The target is a pyridoxamine 5'-phosphate oxidase family protein from Actinomadura.

Target sequence: MNTDGDGLGVLGHAECLALLRAAPDGRTGRIVFTDHALPAVEPVAFAVDGDGVIVRTVPGSRLERALLGAVVAFQVDEYDAASDDGWTVTLVGLGGAVPGRPGVRVPGEHVTGRRFAPVAGRPREEAS

Starting binder sequence: SGMTLEELKALARELAANGDMTPEMEDQFALMGQLLEVAGQSKNPKLRKQARKQFAELSESLQEEVRQAREARA

Predicted starting complex, target first:
């Protein structure tokens, strides 16, 4: 596992997609987007589709219209409070229509991720 | 828009130090950073073009937010 100076593991592209694929359909993530020239964040249900995701939207809704044709950031986190570790994966891409079904697809062209884990031999500062 | 990633970070740092940073600005800075990254790194010309457009729109909105925050403190 790769680490950076914070003790957090940097995930490769394939690892990020594997983490997204391991979670069942219908779980939620967060979509960060532009709404009337301002940033907005909404929780969304999603499913993995190839190397991207389809976020669930109500057909014709303001959210759907704001995501279509726009660059958006989609993020999924998993955190275990008991072990103080987990991971985060972020996709940034151009939201697109999904033929024949509701939702907006965010491609996985630009994916980043990090693993949260305590650094060996370093006390957890948030606990002390 | 001509703001670099380093200029964006420096502005965020200045606003935080002066007590001018708002939660909306934090969201704006995060999204603007993502837009700059994909505008510079993506091989998809549609993505780059849209990212630059959205960056310019958010930059205008951010400048207005910064102005209002500074006036509220004065």
């Amino acid at each position: 596992m790769n680490t950076d100076g914070d003790g957090l593991g940097v995930l490769g592209h394939a690892e990020c997609l594997a983490l997204l694929r391991a979670a069942p359909d219908g779980r939620t993530g967060r979509i960060v987007f532009t709404d009337h020239a301002l940033p907005a964040v909404e929780p969304v249900a999603f499913a993995v589709d190839g190397d991207g995701v389809i976020v669930r939207t109500v057909p014709g809704s303001r959210l759907e219209r704001a995501l279509l044709g726009a660059v958006v950031a989609f993020q999924v986190d998993e955190y275990d409070a008991a072990s103080d570790d987990g991971w985060t994966v972020t996709l940034v891409g151009l939201g697109g229509a999904v033929p024949g079904r509701p939702g907006v697809r965010v491609p996985g062209e630009h994916v980043t991720g990090r693993r949260f884990a305590p650094v060996a031999g370093r006390p957890r500062e948030e606990a002390s | 828009s001509g703001m670099t990633l380093e200029e964006l970070k420096a502005l965020a740092r200045e606003l935080a130090a002066n007590g001018d940073m708002t939660p909306e600005m934090e969201d704006q800075f995060a999204l603007m950073g993502q837009l700059l990254e994909v505008a510079g790194q993506s091989k998809n010309p549609k993505l780059r073009k849209q990212a630059r457009k959205q960056f310019a729109e958010l930059s205008e909105s951010l400048q207005e937010e910064v102005r209002q925050a500074r006036e509220a403190r004065a």

All structures and effects on binding described here are computed predictions, not laboratory measurements.

## Variant 1

What if the binder's aspartate 27 changes to alanine, glutamine 34 to glutamate and serine 61 to alanine? Asp27 has no steady partner, Gln34 rests on target Val92, and Ser61 grazes target Ala37 and Leu38.

Result: The variant comes out behind in the prediction, so the starting design remains the incumbent, the best so far. Glu34 adds a hydrogen bond to target His110, but binder Leu58 leaves target Leu38. No single edit can be blamed.

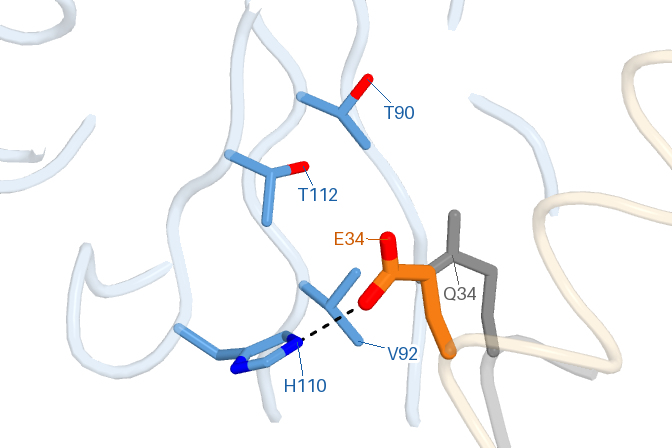
Glutamine 34 to glutamate, with the old side chain gray, the new one orange, and target residues including Val92 and His110 blue. Each close-up shows one of several predicted models, with close polar atoms joined by dashes; only those that persist from model to model count as bonds in the text.

## Variant 2

Binder Gln54, in helix 3, hydrogen-bonds to target Thr34 and to the backbone of target Val71, a residue it also packs against. How does glutamine 54 to arginine fare?

Result: It is predicted to diminish binding sharply, and no reliable binding arrangement emerges. Arginine is longer and cannot accept hydrogen bonds through its side chain, so it probably fits these partners poorly.

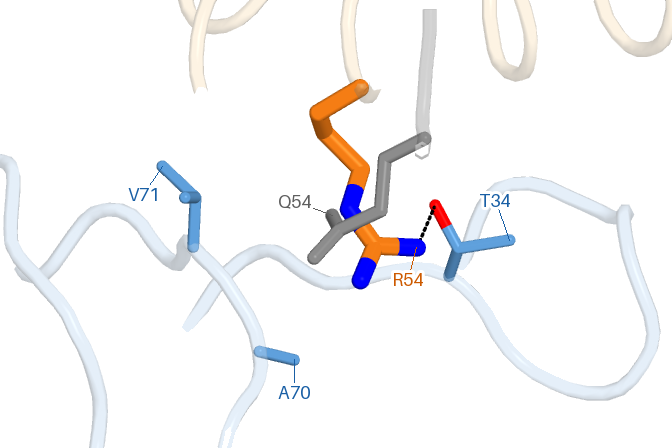
Glutamine 54 to arginine, beside target Thr34, Ala70 and Val71.

## Variant 3

Asn44, in a binder loop, brushes target Glu109. What does asparagine 44 to lysine do?

Result: In the prediction, it comes out behind the incumbent. Lys44 packs against target Glu109 and forms a salt bridge with it, so the contacts do not explain the loss.

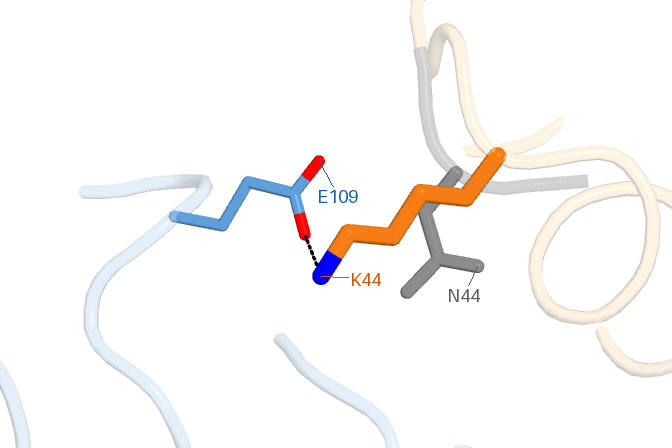
Asparagine 44 to lysine, beside target Glu109.

## Variant 4

What about glutamate 24 to tryptophan with valine 38 to isoleucine, both in binder helix 2? Glu24 makes no lasting contact, while Val38 sits against target Val92 and His110.

Result: The pair comes out far behind in the prediction, with no dependable pose. Extra bulk may be responsible, at either position.

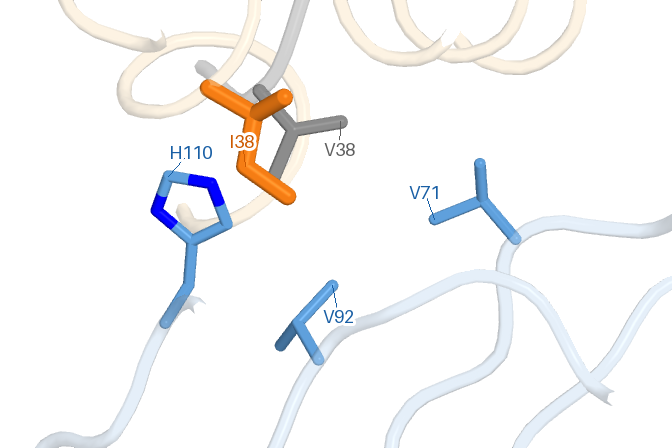
Valine 38 to isoleucine, near target Val71, Val92 and His110.

## Variant 5

Binder Gln34 lies against target Val92. What follows from glutamine 34 to isoleucine?

Result: The edit is predicted to boost binding, and this variant becomes the incumbent. Ile34 keeps the same partner, and binder Leu58 gains contact with target Thr34. A nonpolar side chain plausibly suits the valine better than an amide does.

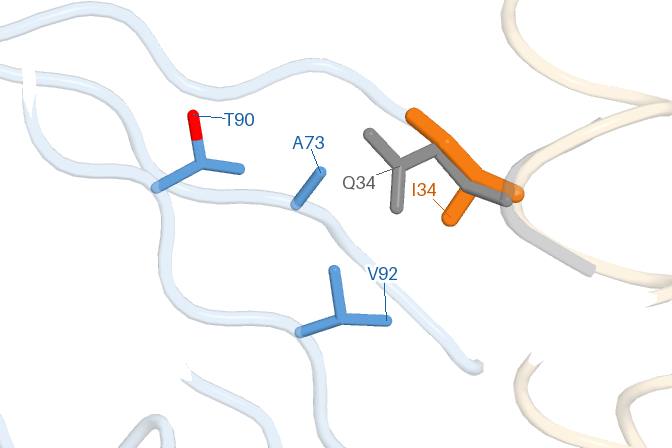
Glutamine 34 to isoleucine, near target Ala73, Thr90 and Val92.

## Variant 6

Binder Leu35 packs against target Val71. How does leucine 35 to histidine compare?

Result: It comes out far behind in the prediction, and the binder cannot be placed with confidence. In this incumbent's arrangement, a polar ring may sit poorly against target Val71.

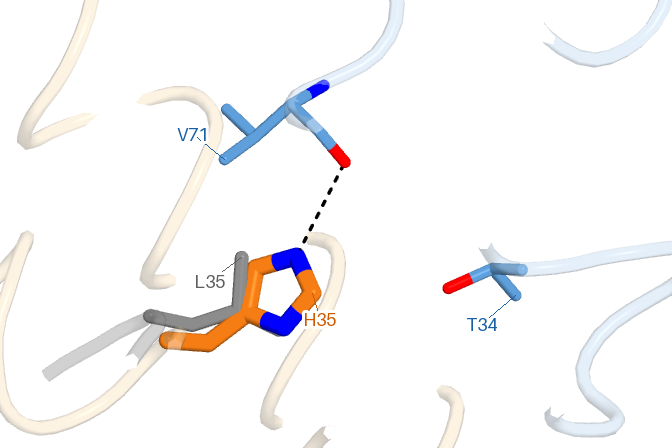
Leucine 35 to histidine, beside target Thr34 and Val71.

## Variant 7

What if the binder's valine 38 changes to threonine, lysine 46 to alanine and leucine 58 to phenylalanine? Val38 touches target Val92 and His110, Lys46 target Leu94, and Leu58 target Thr34 and Leu38.

Result: The trio comes out ahead in the prediction and is carried forward. The binder shifts on the target. Phe58 covers target Thr34, Leu38 and Pro39, while Thr38 and Ala46 make little contact. Binder Met25 and Phe29 replace Asp27 and Leu31 on target Pro39, binder Gln28 reaches target Val41, and binder Ile34 leaves target Val92. The gain may come from this overall repacking.

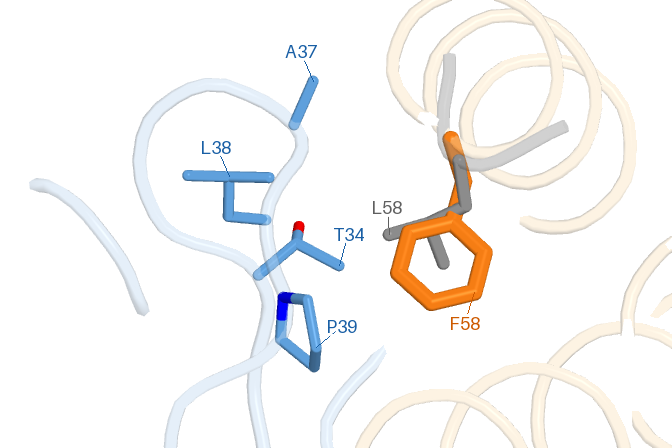
Leucine 58 to phenylalanine, near target Thr34, Leu38 and Pro39.

## Variant 8

Binder Leu35 now rests on target Val32 and Ala73, and binder Ser42 hydrogen-bonds to target His110. What comes of leucine 35 to glycine with serine 42 to threonine?

Result: Together they are predicted to diminish binding greatly. Gly35 only grazes target Val92, and Thr42 loses the hydrogen bond. Both losses could matter, as could glycine's tendency to loosen helices.

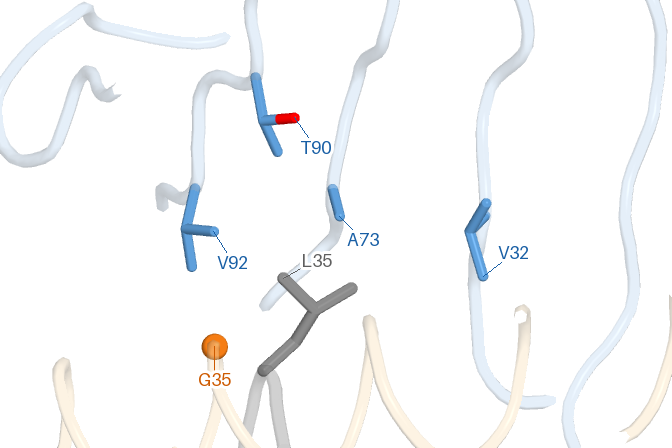
Leucine 35 to glycine, near target Val32, Ala73 and Val92.

## Variant 9

What does phenylalanine 58 to glutamate do, where the binder's ring covers target Thr34, Leu38 and Pro39?

Result: This variant comes out far behind in the prediction and finds no convincing pose. Burying a charge against that largely nonpolar patch is probably costly.

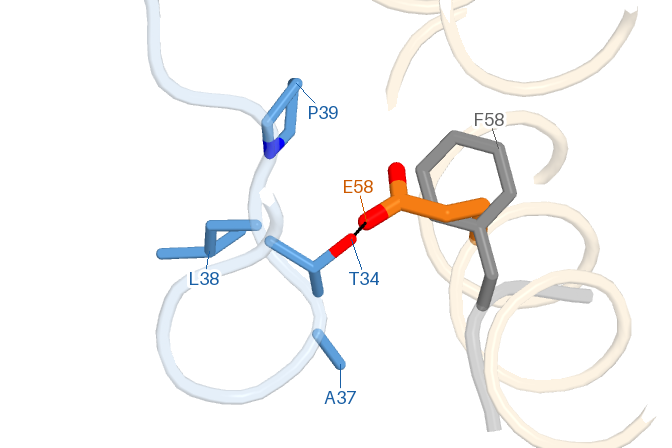
Phenylalanine 58 to glutamate, near target Thr34, Leu38 and Pro39.

## Variant 10

Binder Gln28 lies on target Pro39 and Val41, while binder Ala39 skims target Val71 and Val92. How do glutamine 28 to arginine and alanine 39 to methionine fare?

Result: They are predicted to diminish binding severely, leaving the placement uncertain. Either longer side chain could crowd the interface.

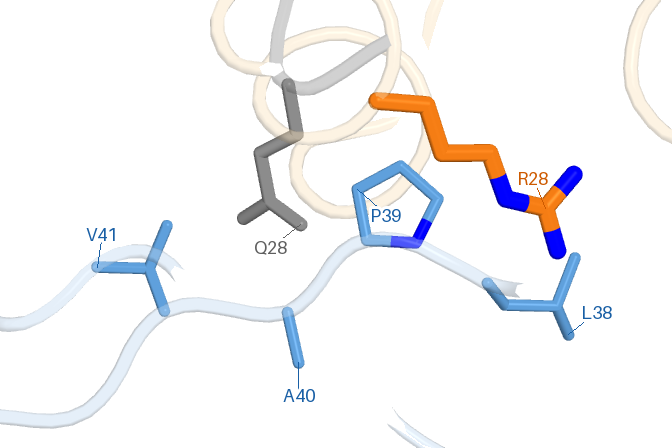
Glutamine 28 to arginine, beside target Pro39 and Val41.

## Variant 11

What does leucine 35 to histidine do in the present incumbent, where binder Leu35 meets target Val32 and Ala73?

Result: Here it comes out ahead in the prediction and is kept. His35 packs against target Ala73 and Val92. The shift in variant 7 probably gave the ring more suitable surroundings than it had in variant 6, so an edit's value can depend on the pose.

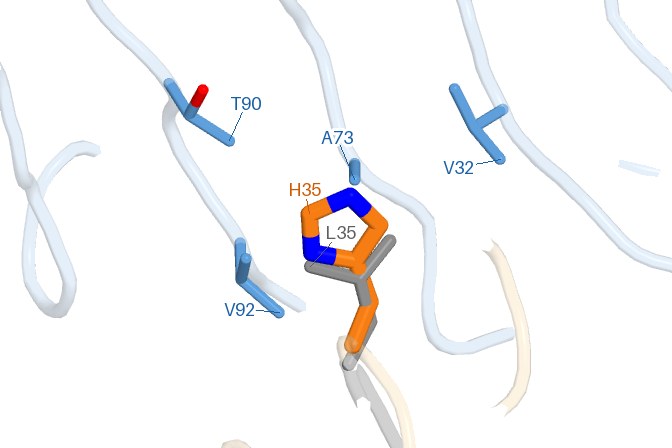
Leucine 35 to histidine, near target Val32, Ala73 and Val92.

## Variant 12

Leu47, in binder helix 3, contacts target Val71, Gly93 and Leu94. What about leucine 47 to threonine?

Result: Predicted binding is about unchanged, and the incumbent stays. Thr47 and binder Ser42 both gain hydrogen bonds to target Glu109, which, with new packing nearby, may offset the lost leucine contacts.

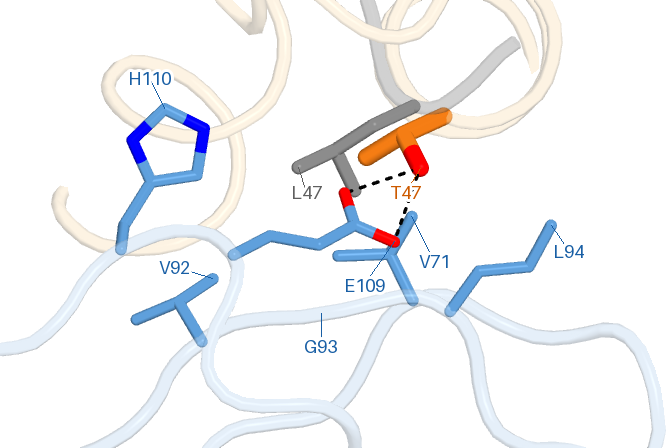
Leucine 47 to threonine, near target Val71, Leu94 and Glu109.

## Variant 13

What if the binder's glutamine 28 changes to asparagine, alanine 46 to lysine and phenylalanine 58 to leucine? Gln28 touches target Pro39 and Val41, Ala46 grazes target Leu94, and Phe58 covers target Thr34, Leu38 and Pro39.

Result: In the prediction the combination comes out far behind, without a trustworthy pose. Asparagine may be too short or lysine unwelcome, but their effects cannot be separated.

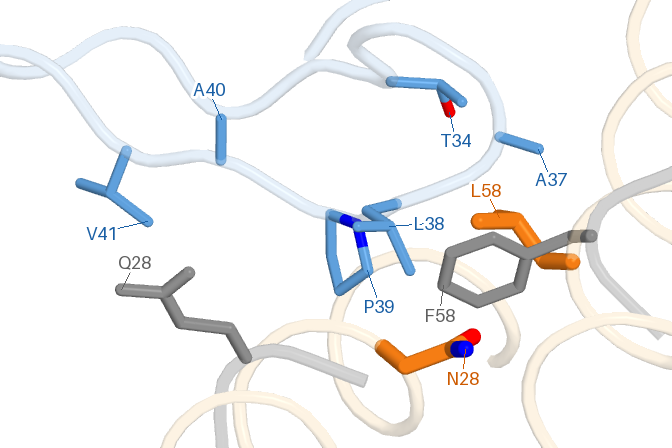
Phenylalanine 58 to leucine and glutamine 28 to asparagine, near target Thr34, Pro39 and Val41.

## Variant 14

Binder Leu31 rests on target Val32, and binder Phe58 on target Thr34, Leu38 and Pro39. What follows from leucine 31 to glutamate with phenylalanine 58 to leucine?

Result: The pair is predicted to boost binding, and both edits join the incumbent. Glu31 still touches target Val32 and adds a salt bridge to target Arg30. Leu58 packs only against target Pro39, and binder Ser42 gains a hydrogen bond to target Glu109. The charge pairing is a plausible contributor, though it is not tested alone.

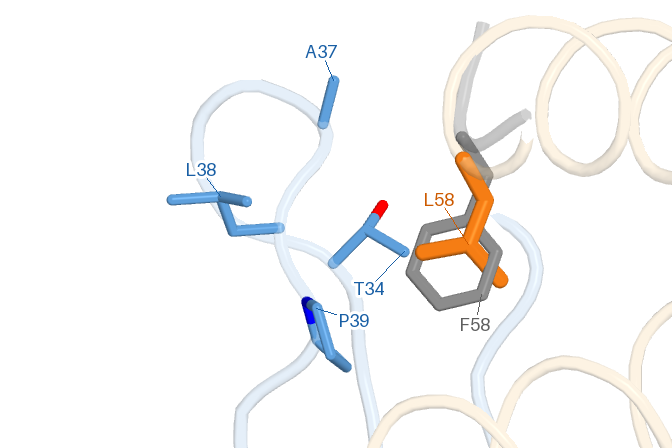
Phenylalanine 58 to leucine, near target Thr34, Leu38 and Pro39.

## Variant 15

How do alanine 46 to leucine and glutamine 54 to glutamate fare? Binder Ala46 brushes target Leu94, while binder Gln54 hydrogen-bonds to the target's Thr34 and Val71 backbone.

Result: The variant comes out far behind in the prediction, with no reliable placement. Glutamate has glutamine's shape but is charged and lacks its hydrogen-bond donor, which may break those bonds. Leu46 could also contribute.

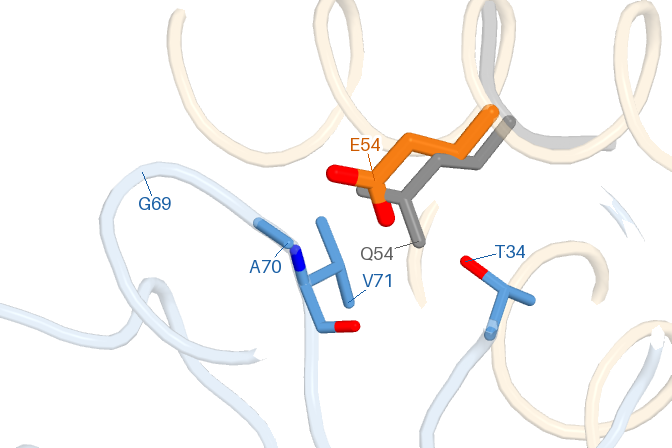
Glutamine 54 to glutamate, overlaid on the incumbent's pose, near target Thr34, Ala70 and Val71.

## Variant 16

What if the binder's glutamate 31 changes to leucine, alanine 46 to lysine and alanine 74 to serine? Glu31 pairs with target Arg30 and touches target Val32, Ala46 grazes target Leu94, and Ala74 has no steady partner.

Result: These edits are predicted to diminish binding greatly, and no clear pose emerges. Losing the salt bridge may matter, though Lys46, shared with variant 13, is also a suspect.

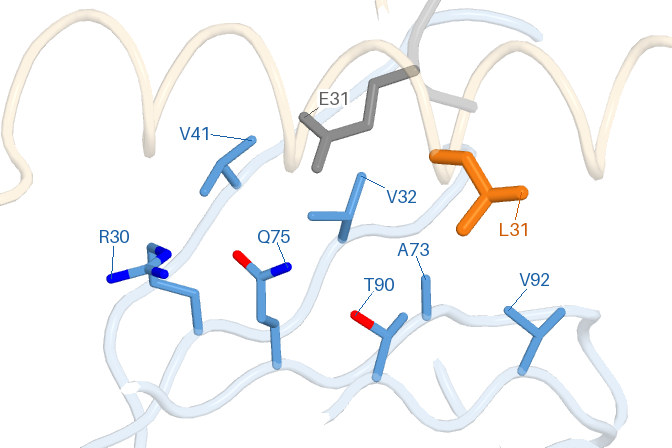
Glutamate 31 to leucine, near target Arg30 and Val32.

## Variant 17

Binder His35 contacts target Val32, Ala73 and Val92, and binder Leu47 contacts target Val71, Gly93 and Leu94. What comes of histidine 35 to phenylalanine with leucine 47 to alanine?

Result: The pair comes out far behind in the prediction, its placement unresolved. Alanine gives up packing without offering threonine's hydrogen bond, and the larger ring might also fit poorly.

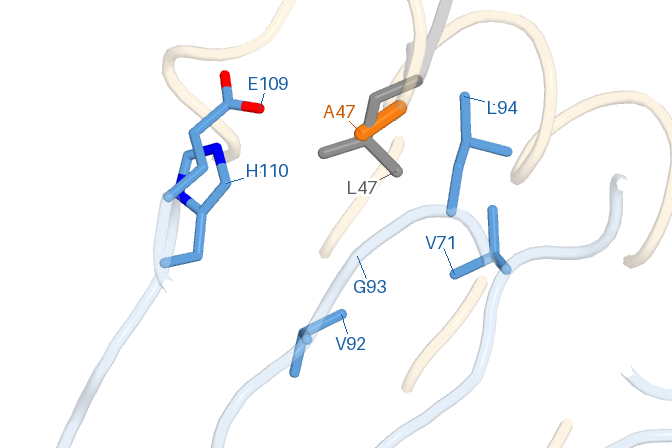
Leucine 47 to alanine, overlaid on the incumbent's pose, near target Val71, Gly93 and Leu94.

## Variant 18

Binder Gln28 lies against target Pro39 and Val41. What does glutamine 28 to histidine do?

Result: It comes out about level in the prediction and is not kept. His28 touches the same residues, suggesting that fit matters more here than the amide itself.

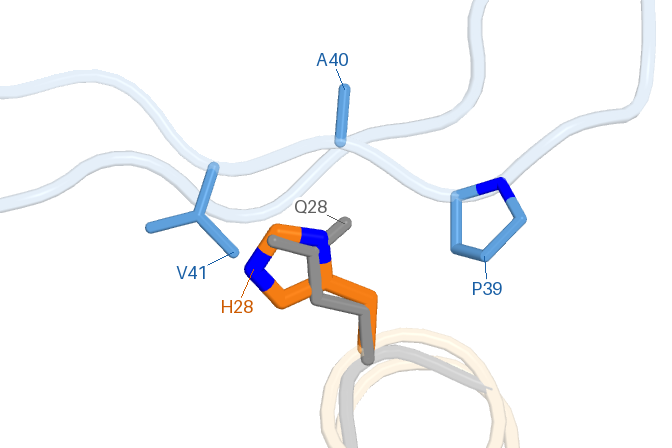
Glutamine 28 to histidine, beside target Pro39, Ala40 and Val41.

## Variant 19

What about leucine 47 to alanine with glutamine 50 to lysine? Both binder residues touch target Val71 and Leu94, and Leu47 also meets target Gly93.

Result: The edits are predicted to diminish binding sharply, with no dependable pose. Ala47 recurs from variant 17, which points to lost packing, but it is never tried alone.

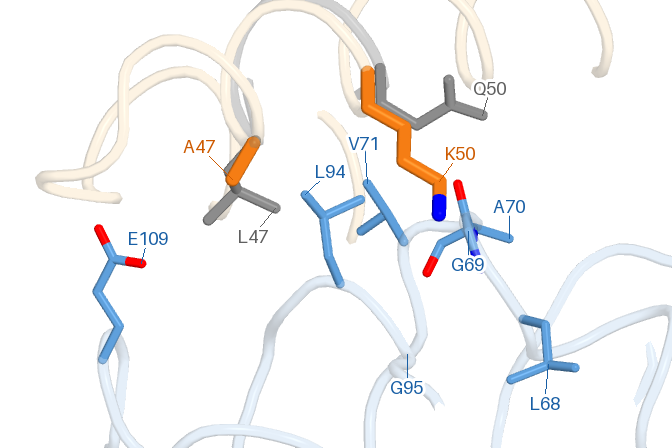
Leucine 47 to alanine and glutamine 50 to lysine, overlaid on the incumbent's pose, near target Val71 and Leu94.

## Which design is best overall?

Variant 14 is the best, and it comes out far ahead of the start in the prediction. It carries leucine 31 to glutamate, glutamine 34 to isoleucine, leucine 35 to histidine, valine 38 to threonine and lysine 46 to alanine. Position 58 is back to leucine.

Final binder sequence: SGMTLEELKALARELAANGDMTPEMEDQFAEMGIHLETAGQSKNPALRKQARKQFAELSESLQEEVRQAREARA

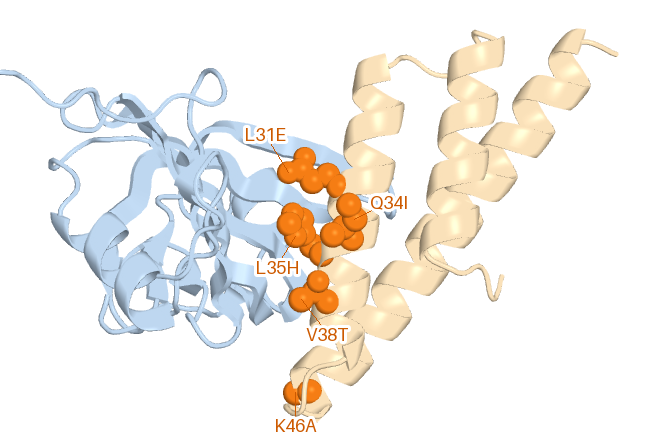
The final complex, with the target pale blue, the binder pale orange and side chains that differ from the start as orange spheres.

## What does this target want from a binder?

The predictions favor two helices covering the target's largely nonpolar strands, with a few well-placed polar partners. On binder helix 2, they favor glutamine or histidine at 28 against target Pro39 and Val41, and glutamate at 31 beside target Arg30. Histidine suits binder position 35 once it faces target Ala73 and Val92. Isoleucine is favored at binder position 34, though its contact fades after the pose shifts. In the binder's loop, Ser42 and Asn44 supply small polar groups for target Glu109, and Ser42 also bonds to target His110.

On binder helix 3, the predictions favor glutamine at 54, bridging the target's Thr34 and Val71 backbone, and leucine or phenylalanine at 58 against target Pro39. Binder Leu47 and Gln50 cover target Val71 and Leu94, although a hydrogen-bonding threonine at 47 does about as well.

Single edits argue against arginine at binder position 54, glutamate at 58 and lysine at 44, despite that lysine's salt bridge. Glycine at 35, lysine at 46, alanine at 47 and glutamate at 54 also look unfavorable, but only on the evidence of combined edits.